Scientist: The target is a GIY-YIG domain-containing protein from Sediminibacterium sp. KACHI17, possibly just one domain of it. The binder is a nanobody, numbered sequentially along its chain instead of by an antibody scheme.

Target sequence: MAYYVYIIQSLSDNSFYKGFTESPLQRLAQHNNKESNFTSKKTPWKLVYVEELVSEKEALIREKNLKKAMVERIESLIMHPKNIINHFQ

Starting nanobody: QVKLQESGGGLVQPGGSLRLSCASSVPVSSLKGMGWYRQAPGKQRELVAGISLRGYIFYADSVKGRFTISRDDAKNTVFLQMNSLTTEDTAVYYCNARAIESLVLRDYWGQGTQVTVSS

Where is the site?

Colleague: It spans a target strand around Lys46 to Val48 and a largely helical stretch from Val71 to Gln89. The nanobody's CDR3 reaches both, while CDR2 lies against the helical part. Every structure and effect here comes from computed prediction, not measurement.

Scientist: The first step puts serine in place of Lys32 and valine in place of Leu105. Lys32 hydrogen-bonds to target Gln9, near the like-charged Lys46. Leu105 pairs backbones with target Leu47 and rests on Val48 and Ile85. Does the binder become less sticky?

Colleague: Yes, much less in the prediction, with no reliable pose. Valine may be too short for that hydrophobic patch, though losing the lysine could matter too. The starting design remains the parent, the best so far, on which each step builds.

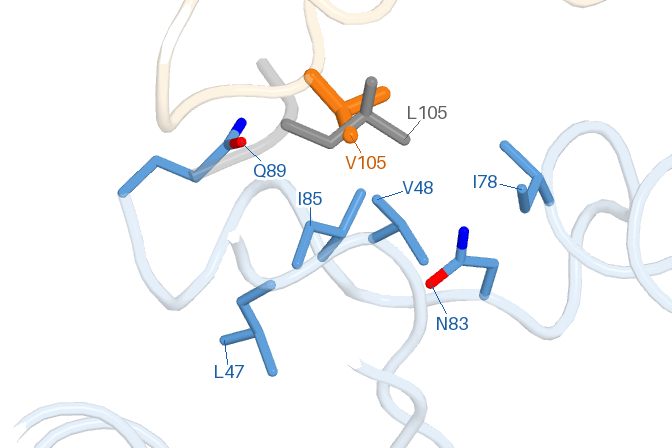
Valine in place of Leu105 near target Leu47, Val48 and Ile85, with the old side chain gray, the new one orange and target residues blue. These views use one predicted model apiece and draw its polar contacts as dashes; the description keeps to bonds found in a majority of the models.

Scientist: Next come leucine in place of Phe58, which lies on target Ser76 and Met79, and asparagine in place of Arg106, which hydrogen-bonds to the target's Phe88 backbone and touches Gln89. Do they favour binding or disfavour it?

Colleague: They are predicted to disfavour it strongly, leaving the placement uncertain. Asparagine may lack arginine's reach, but the two effects cannot be separated.

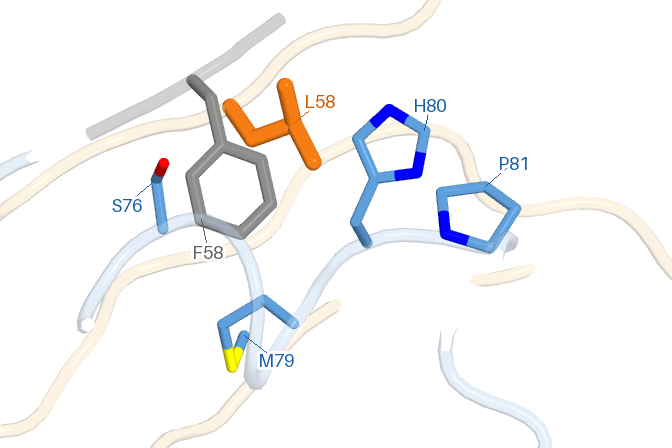
Leucine in place of Phe58, beside target Ser76, Met79 and His80.

Scientist: Take isoleucine in place of Tyr56, whose ring rests on target Glu72 and Glu75, with proline in place of the strand-pairing Leu105. Does complementarity improve?

Colleague: No, modelled binding worsens sharply and no dependable pose emerges. Proline has no backbone NH and fits strands poorly, so it could disrupt the pairing, although the missing ring may contribute.

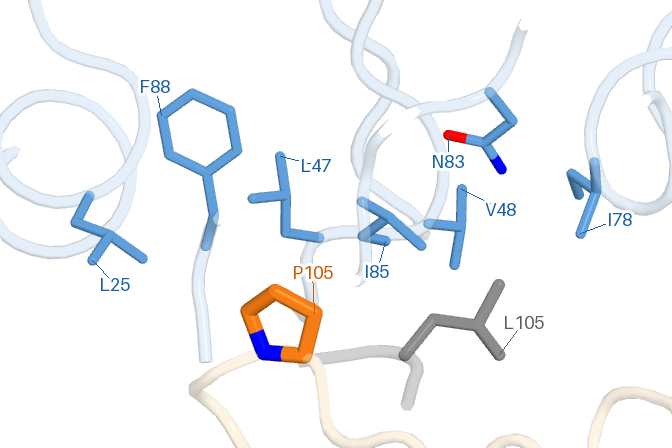
Proline in place of Leu105, near target Leu47, Val48 and Ile85.

Scientist: With only lysine in place of Tyr56, facing those two target glutamates, is the binder less sticky?

Colleague: Yes, it is predicted to be, and its position becomes unclear. Opposite charge apparently cannot replace a broad ring lying on the glutamates' side chains.

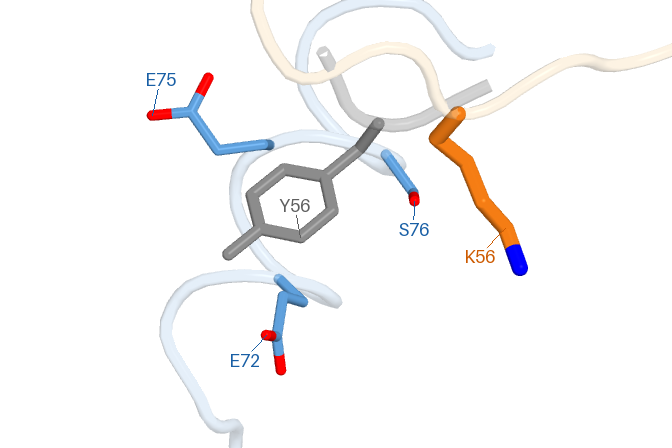
Lysine in place of Tyr56, beside target Glu72, Glu75 and Ser76.

Scientist: In CDR3, Arg98 hydrogen-bonds to the backbone of target Ile78 and leans on Met79. Does asparagine in place of Arg98 favour binding?

Colleague: It heavily disfavours predicted binding, with no convincing pose. The target's helix ends around there, where exposed carbonyls tend to welcome a positive charge. Asparagine is neutral and probably too short.

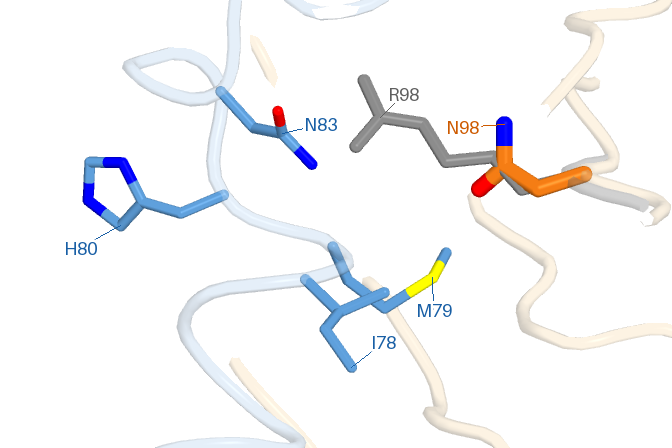
Asparagine in place of Arg98, laid onto the parent's pose near target Ile78 and Met79.

Scientist: Leu103 lies against target Lys46 and pairs backbones with target Leu47. Does tryptophan in place of Leu103 improve the fit?

Colleague: No, computed binding is far weaker and the docking is unresolved. The bulky indole may not fit beside the paired strands.

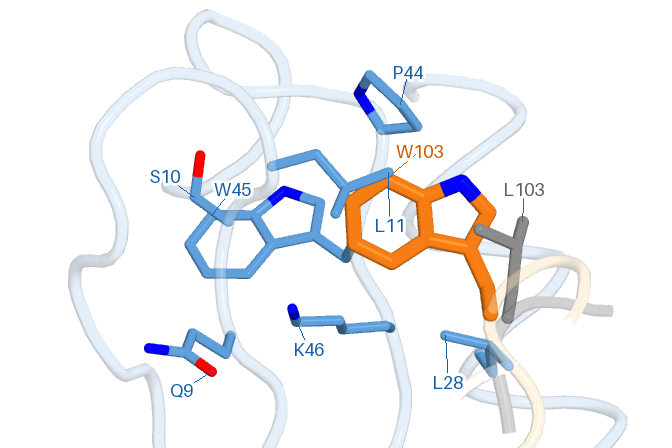
Tryptophan in place of Leu103, laid onto the parent's pose near target Leu11, Trp45 and Lys46.

Scientist: Consider threonine in place of Ile57, which has no steady target contact, with leucine in place of Phe58, over target Ser76 and Met79. Does the binder lose stickiness?

Colleague: No, it is predicted to become stickier, and this becomes the parent. Leu58 meets target His80, and Thr57 grazes Met79. The binder's Ser52 gains a hydrogen bond to target Glu75 and packs against Glu75 and Met79, suggesting that CDR2 settles differently. Neither substitution earns sole credit, but leucine at 58 is evidently acceptable in this company.

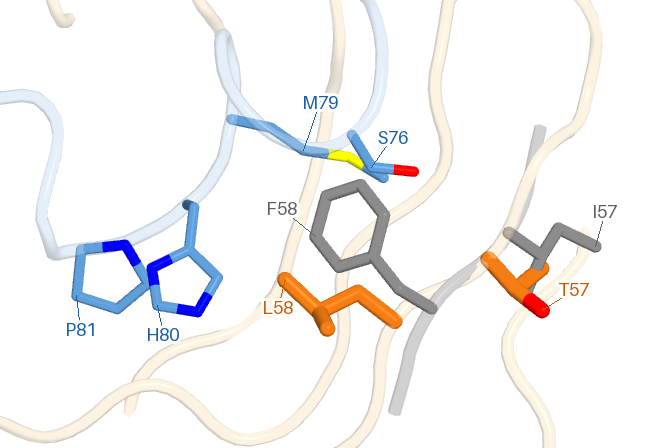
Leucine in place of Phe58 and threonine in place of Ile57, near target Met79 and His80.

Scientist: Now tyrosine in place of Arg54, and isoleucine in place of Arg98. Arg54 touches target Val71 and Glu75, hydrogen-bonding to the latter through its backbone, while Arg98 holds the Ile78 backbone. Is binding favoured?

Colleague: It is strongly disfavoured in the model, which finds no firm pose. Two positive charges disappear, one by a glutamate and one by the helix end, and either loss could be responsible.

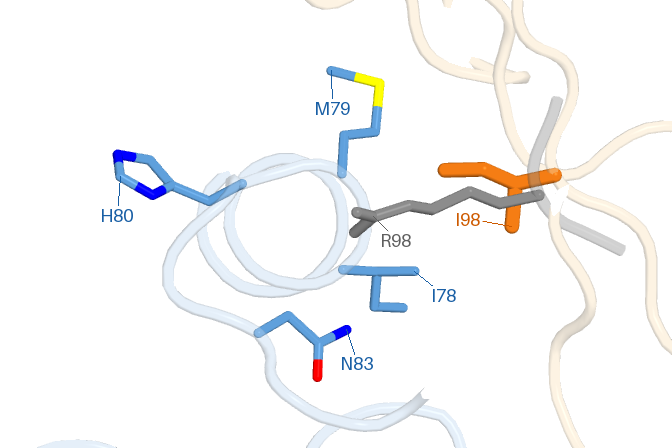
Isoleucine in place of Arg98, near target Ile78, Met79 and His80.

Scientist: Does lysine in place of Arg98, at that same spot by target Ile78 and Met79, improve complementarity?

Colleague: Yes, predicted binding improves greatly, so Lys98 joins the parent. It packs against Ile78 and Met79 without arginine's hydrogen bond. Unlike asparagine or isoleucine, it keeps both reach and charge, and its slimmer tip may fit better, though the contacts hardly explain so large a gain.

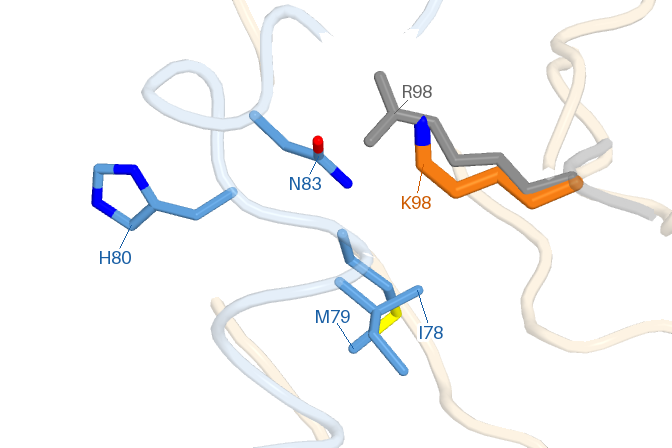
Lysine in place of Arg98, beside target Ile78 and Met79.

Scientist: Gly33 in CDR1 just brushes target Met79, and Leu105 covers target Val48 and Ile85. With aspartate in place of Gly33 and alanine in place of Leu105, is the binder less sticky?

Colleague: Yes, far less by prediction, with no trustworthy pose. Alanine would leave the hydrophobic patch uncovered, and aspartate would put a charge beside methionine. Both are plausible costs.

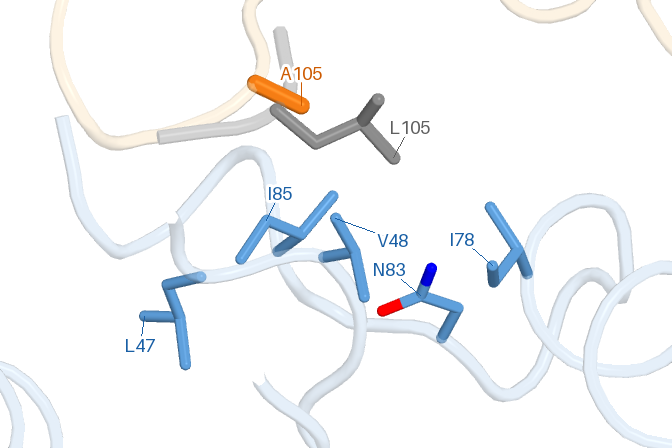
Alanine in place of Leu105, near target Val48, Ile78 and Ile85.

Scientist: What about leucine in place of Gly50, which skims target Met79, and glutamine in place of Leu58, now on Met79 and His80? Favoured or disfavoured?

Colleague: Predicted binding is badly disfavoured and the pose is indeterminate. Leucine could crowd Met79, while glutamine makes a greasy contact polar.

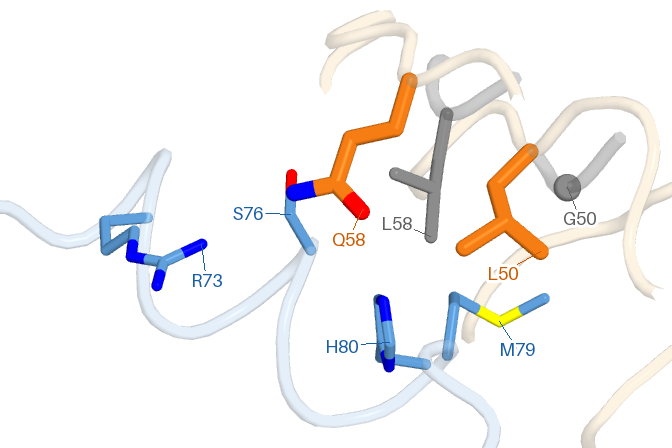
Glutamine in place of Leu58 and leucine in place of Gly50, near target Met79 and His80.

Scientist: Ser52 hydrogen-bonds to target Glu75 and nestles against Met79. Does aspartate in place of Ser52 make a better match?

Colleague: No, expected binding falls steeply, without a settled pose. A hydroxyl can donate a hydrogen bond to glutamate, whereas a carboxylate would likely repel it.

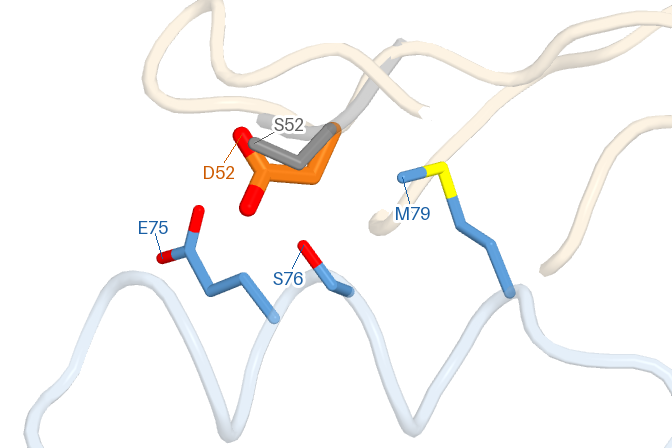
Aspartate in place of Ser52, laid onto the parent's pose near target Glu75 and Met79.

Scientist: Next are serine in place of Gly33, at the edge of target Met79, and lysine in place of Arg106, which by now only grazes target Asn86 and Gln89. Does stickiness drop?

Colleague: No, predicted stickiness rises, and both carry forward into the parent. Ser33 packs on Met79, while Lys106 only brushes Gln89. The binder's Lys32 gains contact with target Ile78, and its Arg54 loses the backbone hydrogen bond to Glu75. Serine may fill a small gap, but its contribution is not isolated.

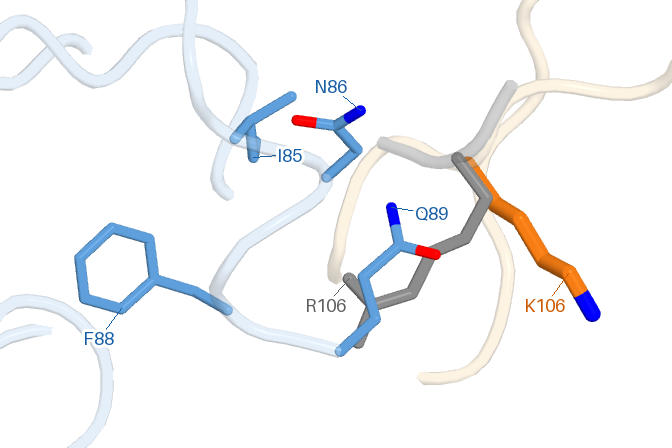
Lysine in place of Arg106, near target Asn86, Phe88 and Gln89.

Scientist: Ile100 touches target Lys46, and Val104 touches target Leu47 and Ile85. Do valine in place of Ile100 and isoleucine in place of Val104 favour binding or disfavour it?

Colleague: Neither, it seems from the prediction, so the parent stays. Val100 keeps the Lys46 contact, Ile104 meets target Leu25 and Ile85, and the binder's Lys32 leaves Ile78. These positions appear to tolerate similar branched hydrophobic residues, at least together.

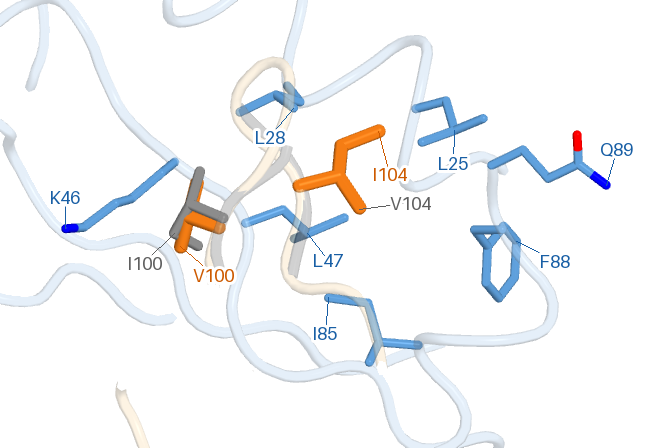
Isoleucine in place of Val104 and valine in place of Ile100, near target Leu25, Lys46 and Ile85.

Scientist: Take isoleucine in place of Leu105, over target Val48 and Ile85, with asparagine in place of Asp107, now barely reaching target Asn86. Does complementarity improve?

Colleague: No, modelled binding is much worse, although both positions keep their contacts. Elsewhere, the binder's Ser52 loses Glu75 and Arg54 loses Val71, while Lys32 gains a salt bridge to Glu75 and Leu103 touches Lys46. Altered branching or lost charge may shift the binder, but the local contacts do not explain the drop.

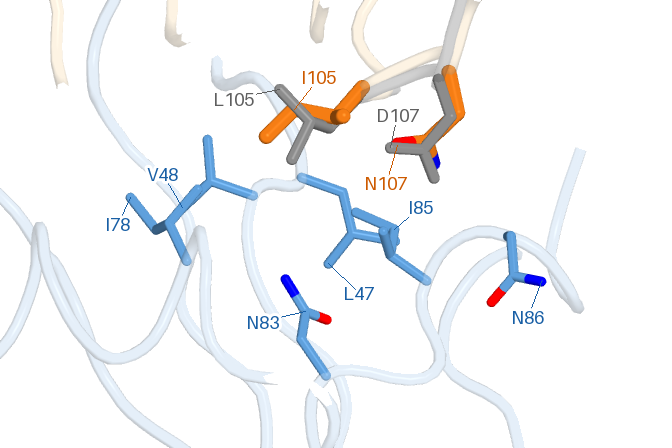
Isoleucine in place of Leu105 and asparagine in place of Asp107, near target Val48, Ile85 and Asn86.

Scientist: Gly50 and Asp107 make only glancing contact with target Met79 and Asn86, respectively. With arginine in place of Gly50 and glutamine in place of Asp107, is the binder less sticky?

Colleague: Yes, the predicted loss is large, and no clear pose remains. As with leucine, position 50 may lack room, but both variants carry a second substitution.

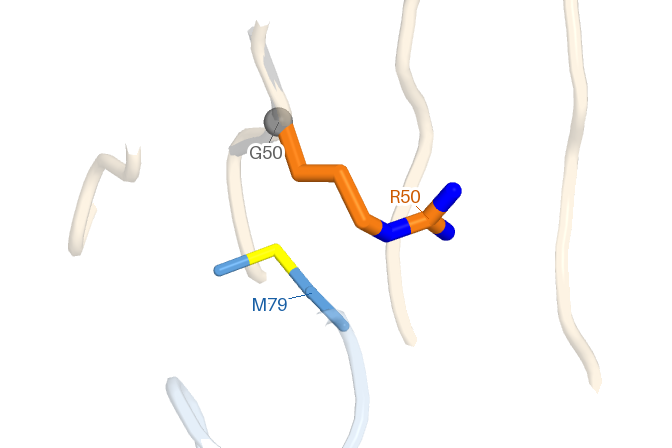
Arginine in place of Gly50, laid onto the parent's pose beside target Met79.

Scientist: Tyr56 now covers target Val71, Glu72 and Glu75, and Leu103 touches target Leu11 while pairing with the strand. Do aspartate in place of Tyr56 and lysine in place of Leu103 favour binding?

Colleague: They greatly disfavour it in the prediction, and the pose is unreliable. Each could bring like charges together, aspartate by the glutamates and lysine near target Lys46.

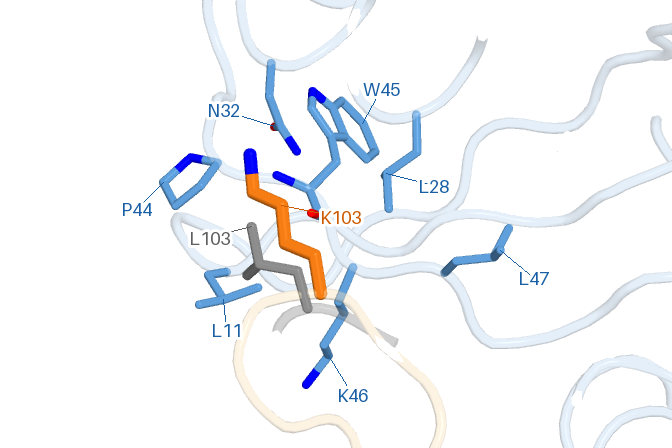
Lysine in place of Leu103, near target Leu11, Lys46 and Leu47.

Scientist: Does the fit improve with methionine in place of Leu58, on target Met79 and His80, and glutamate in place of Asp107, by target Asn86?

Colleague: No, computed binding worsens. Met58 trades His80 for Ser76, and Glu107 still only grazes Asn86. The binder's Lys32 gains a salt bridge to Glu75 and Leu103 meets Lys46, but Ser52 loses its hydrogen bond and Arg54 leaves Val71 and Glu75. That loosening of CDR2 may outweigh the gains.

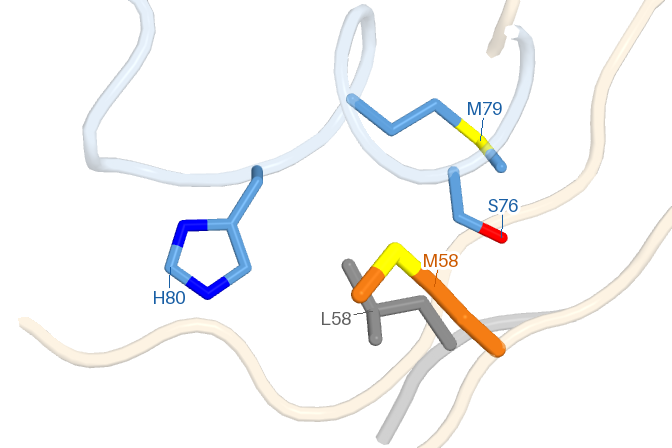
Methionine in place of Leu58, beside target Ser76, Met79 and His80.

Scientist: With tryptophan in place of Tyr56, over target Val71 and the glutamates, and isoleucine in place of Leu103, by target Leu11, does the binder become less sticky?

Colleague: Yes, much less, as modelled. Trp56 keeps the glutamates, but both it and Arg54 lose Val71. Ile103 retains the backbone pairing while moving from target Leu11 to Leu28, and the binder's Lys32 moves away from target Lys46. Shape seems to matter beyond chemical class, though either substitution could be responsible.

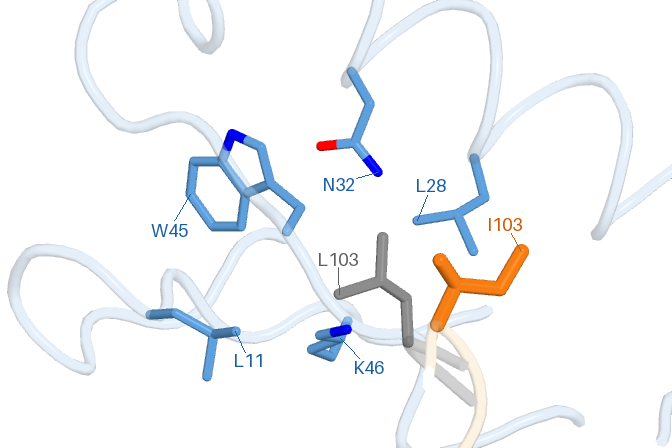
Isoleucine in place of Leu103, near target Leu11, Leu28 and Lys46.

Scientist: Which design comes out best overall?

Colleague: The parent carrying Ser33, Thr57, Leu58, Lys98 and Lys106. It has a confidently modelled interface and far better predicted binding than the start.

Final nanobody: QVKLQESGGGLVQPGGSLRLSCASSVPVSSLKSMGWYRQAPGKQRELVAGISLRGYTLYADSVKGRFTISRDDAKNTVFLQMNSLTTEDTAVYYCNAKAIESLVLKDYWGQGTQVTVSS

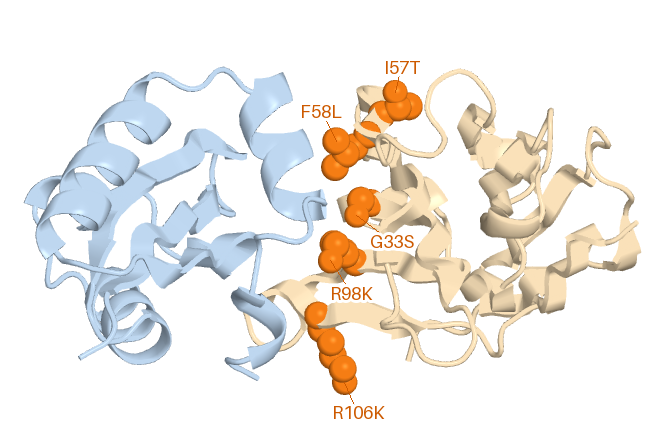
The whole final complex, with the target pale blue, the binder pale orange and side chains that differ from the start as orange spheres.

Scientist: So what does this target want from a binder?

Colleague: The predictions favour a CDR3 that pairs backbones with target Leu47 through leucines at 103 and 105, with branched hydrophobic residues at 100 and 104. Lysine at 98, against target Ile78, is the clearest single gain. Around target Met79, they favour small residues at binder positions 33, 50 and 52, and leucine at 58 alongside Thr57. Target Glu75 suits Ser52's hydroxyl, a salt bridge from Arg54 and the ring of Tyr56.

They argue against an acid at 52, lysine at 56, a short neutral residue at 98 and a bulky ring at 103. Replacing Gly50, Leu105 or Asp107 also looks unpromising, though that evidence comes only from paired substitutions.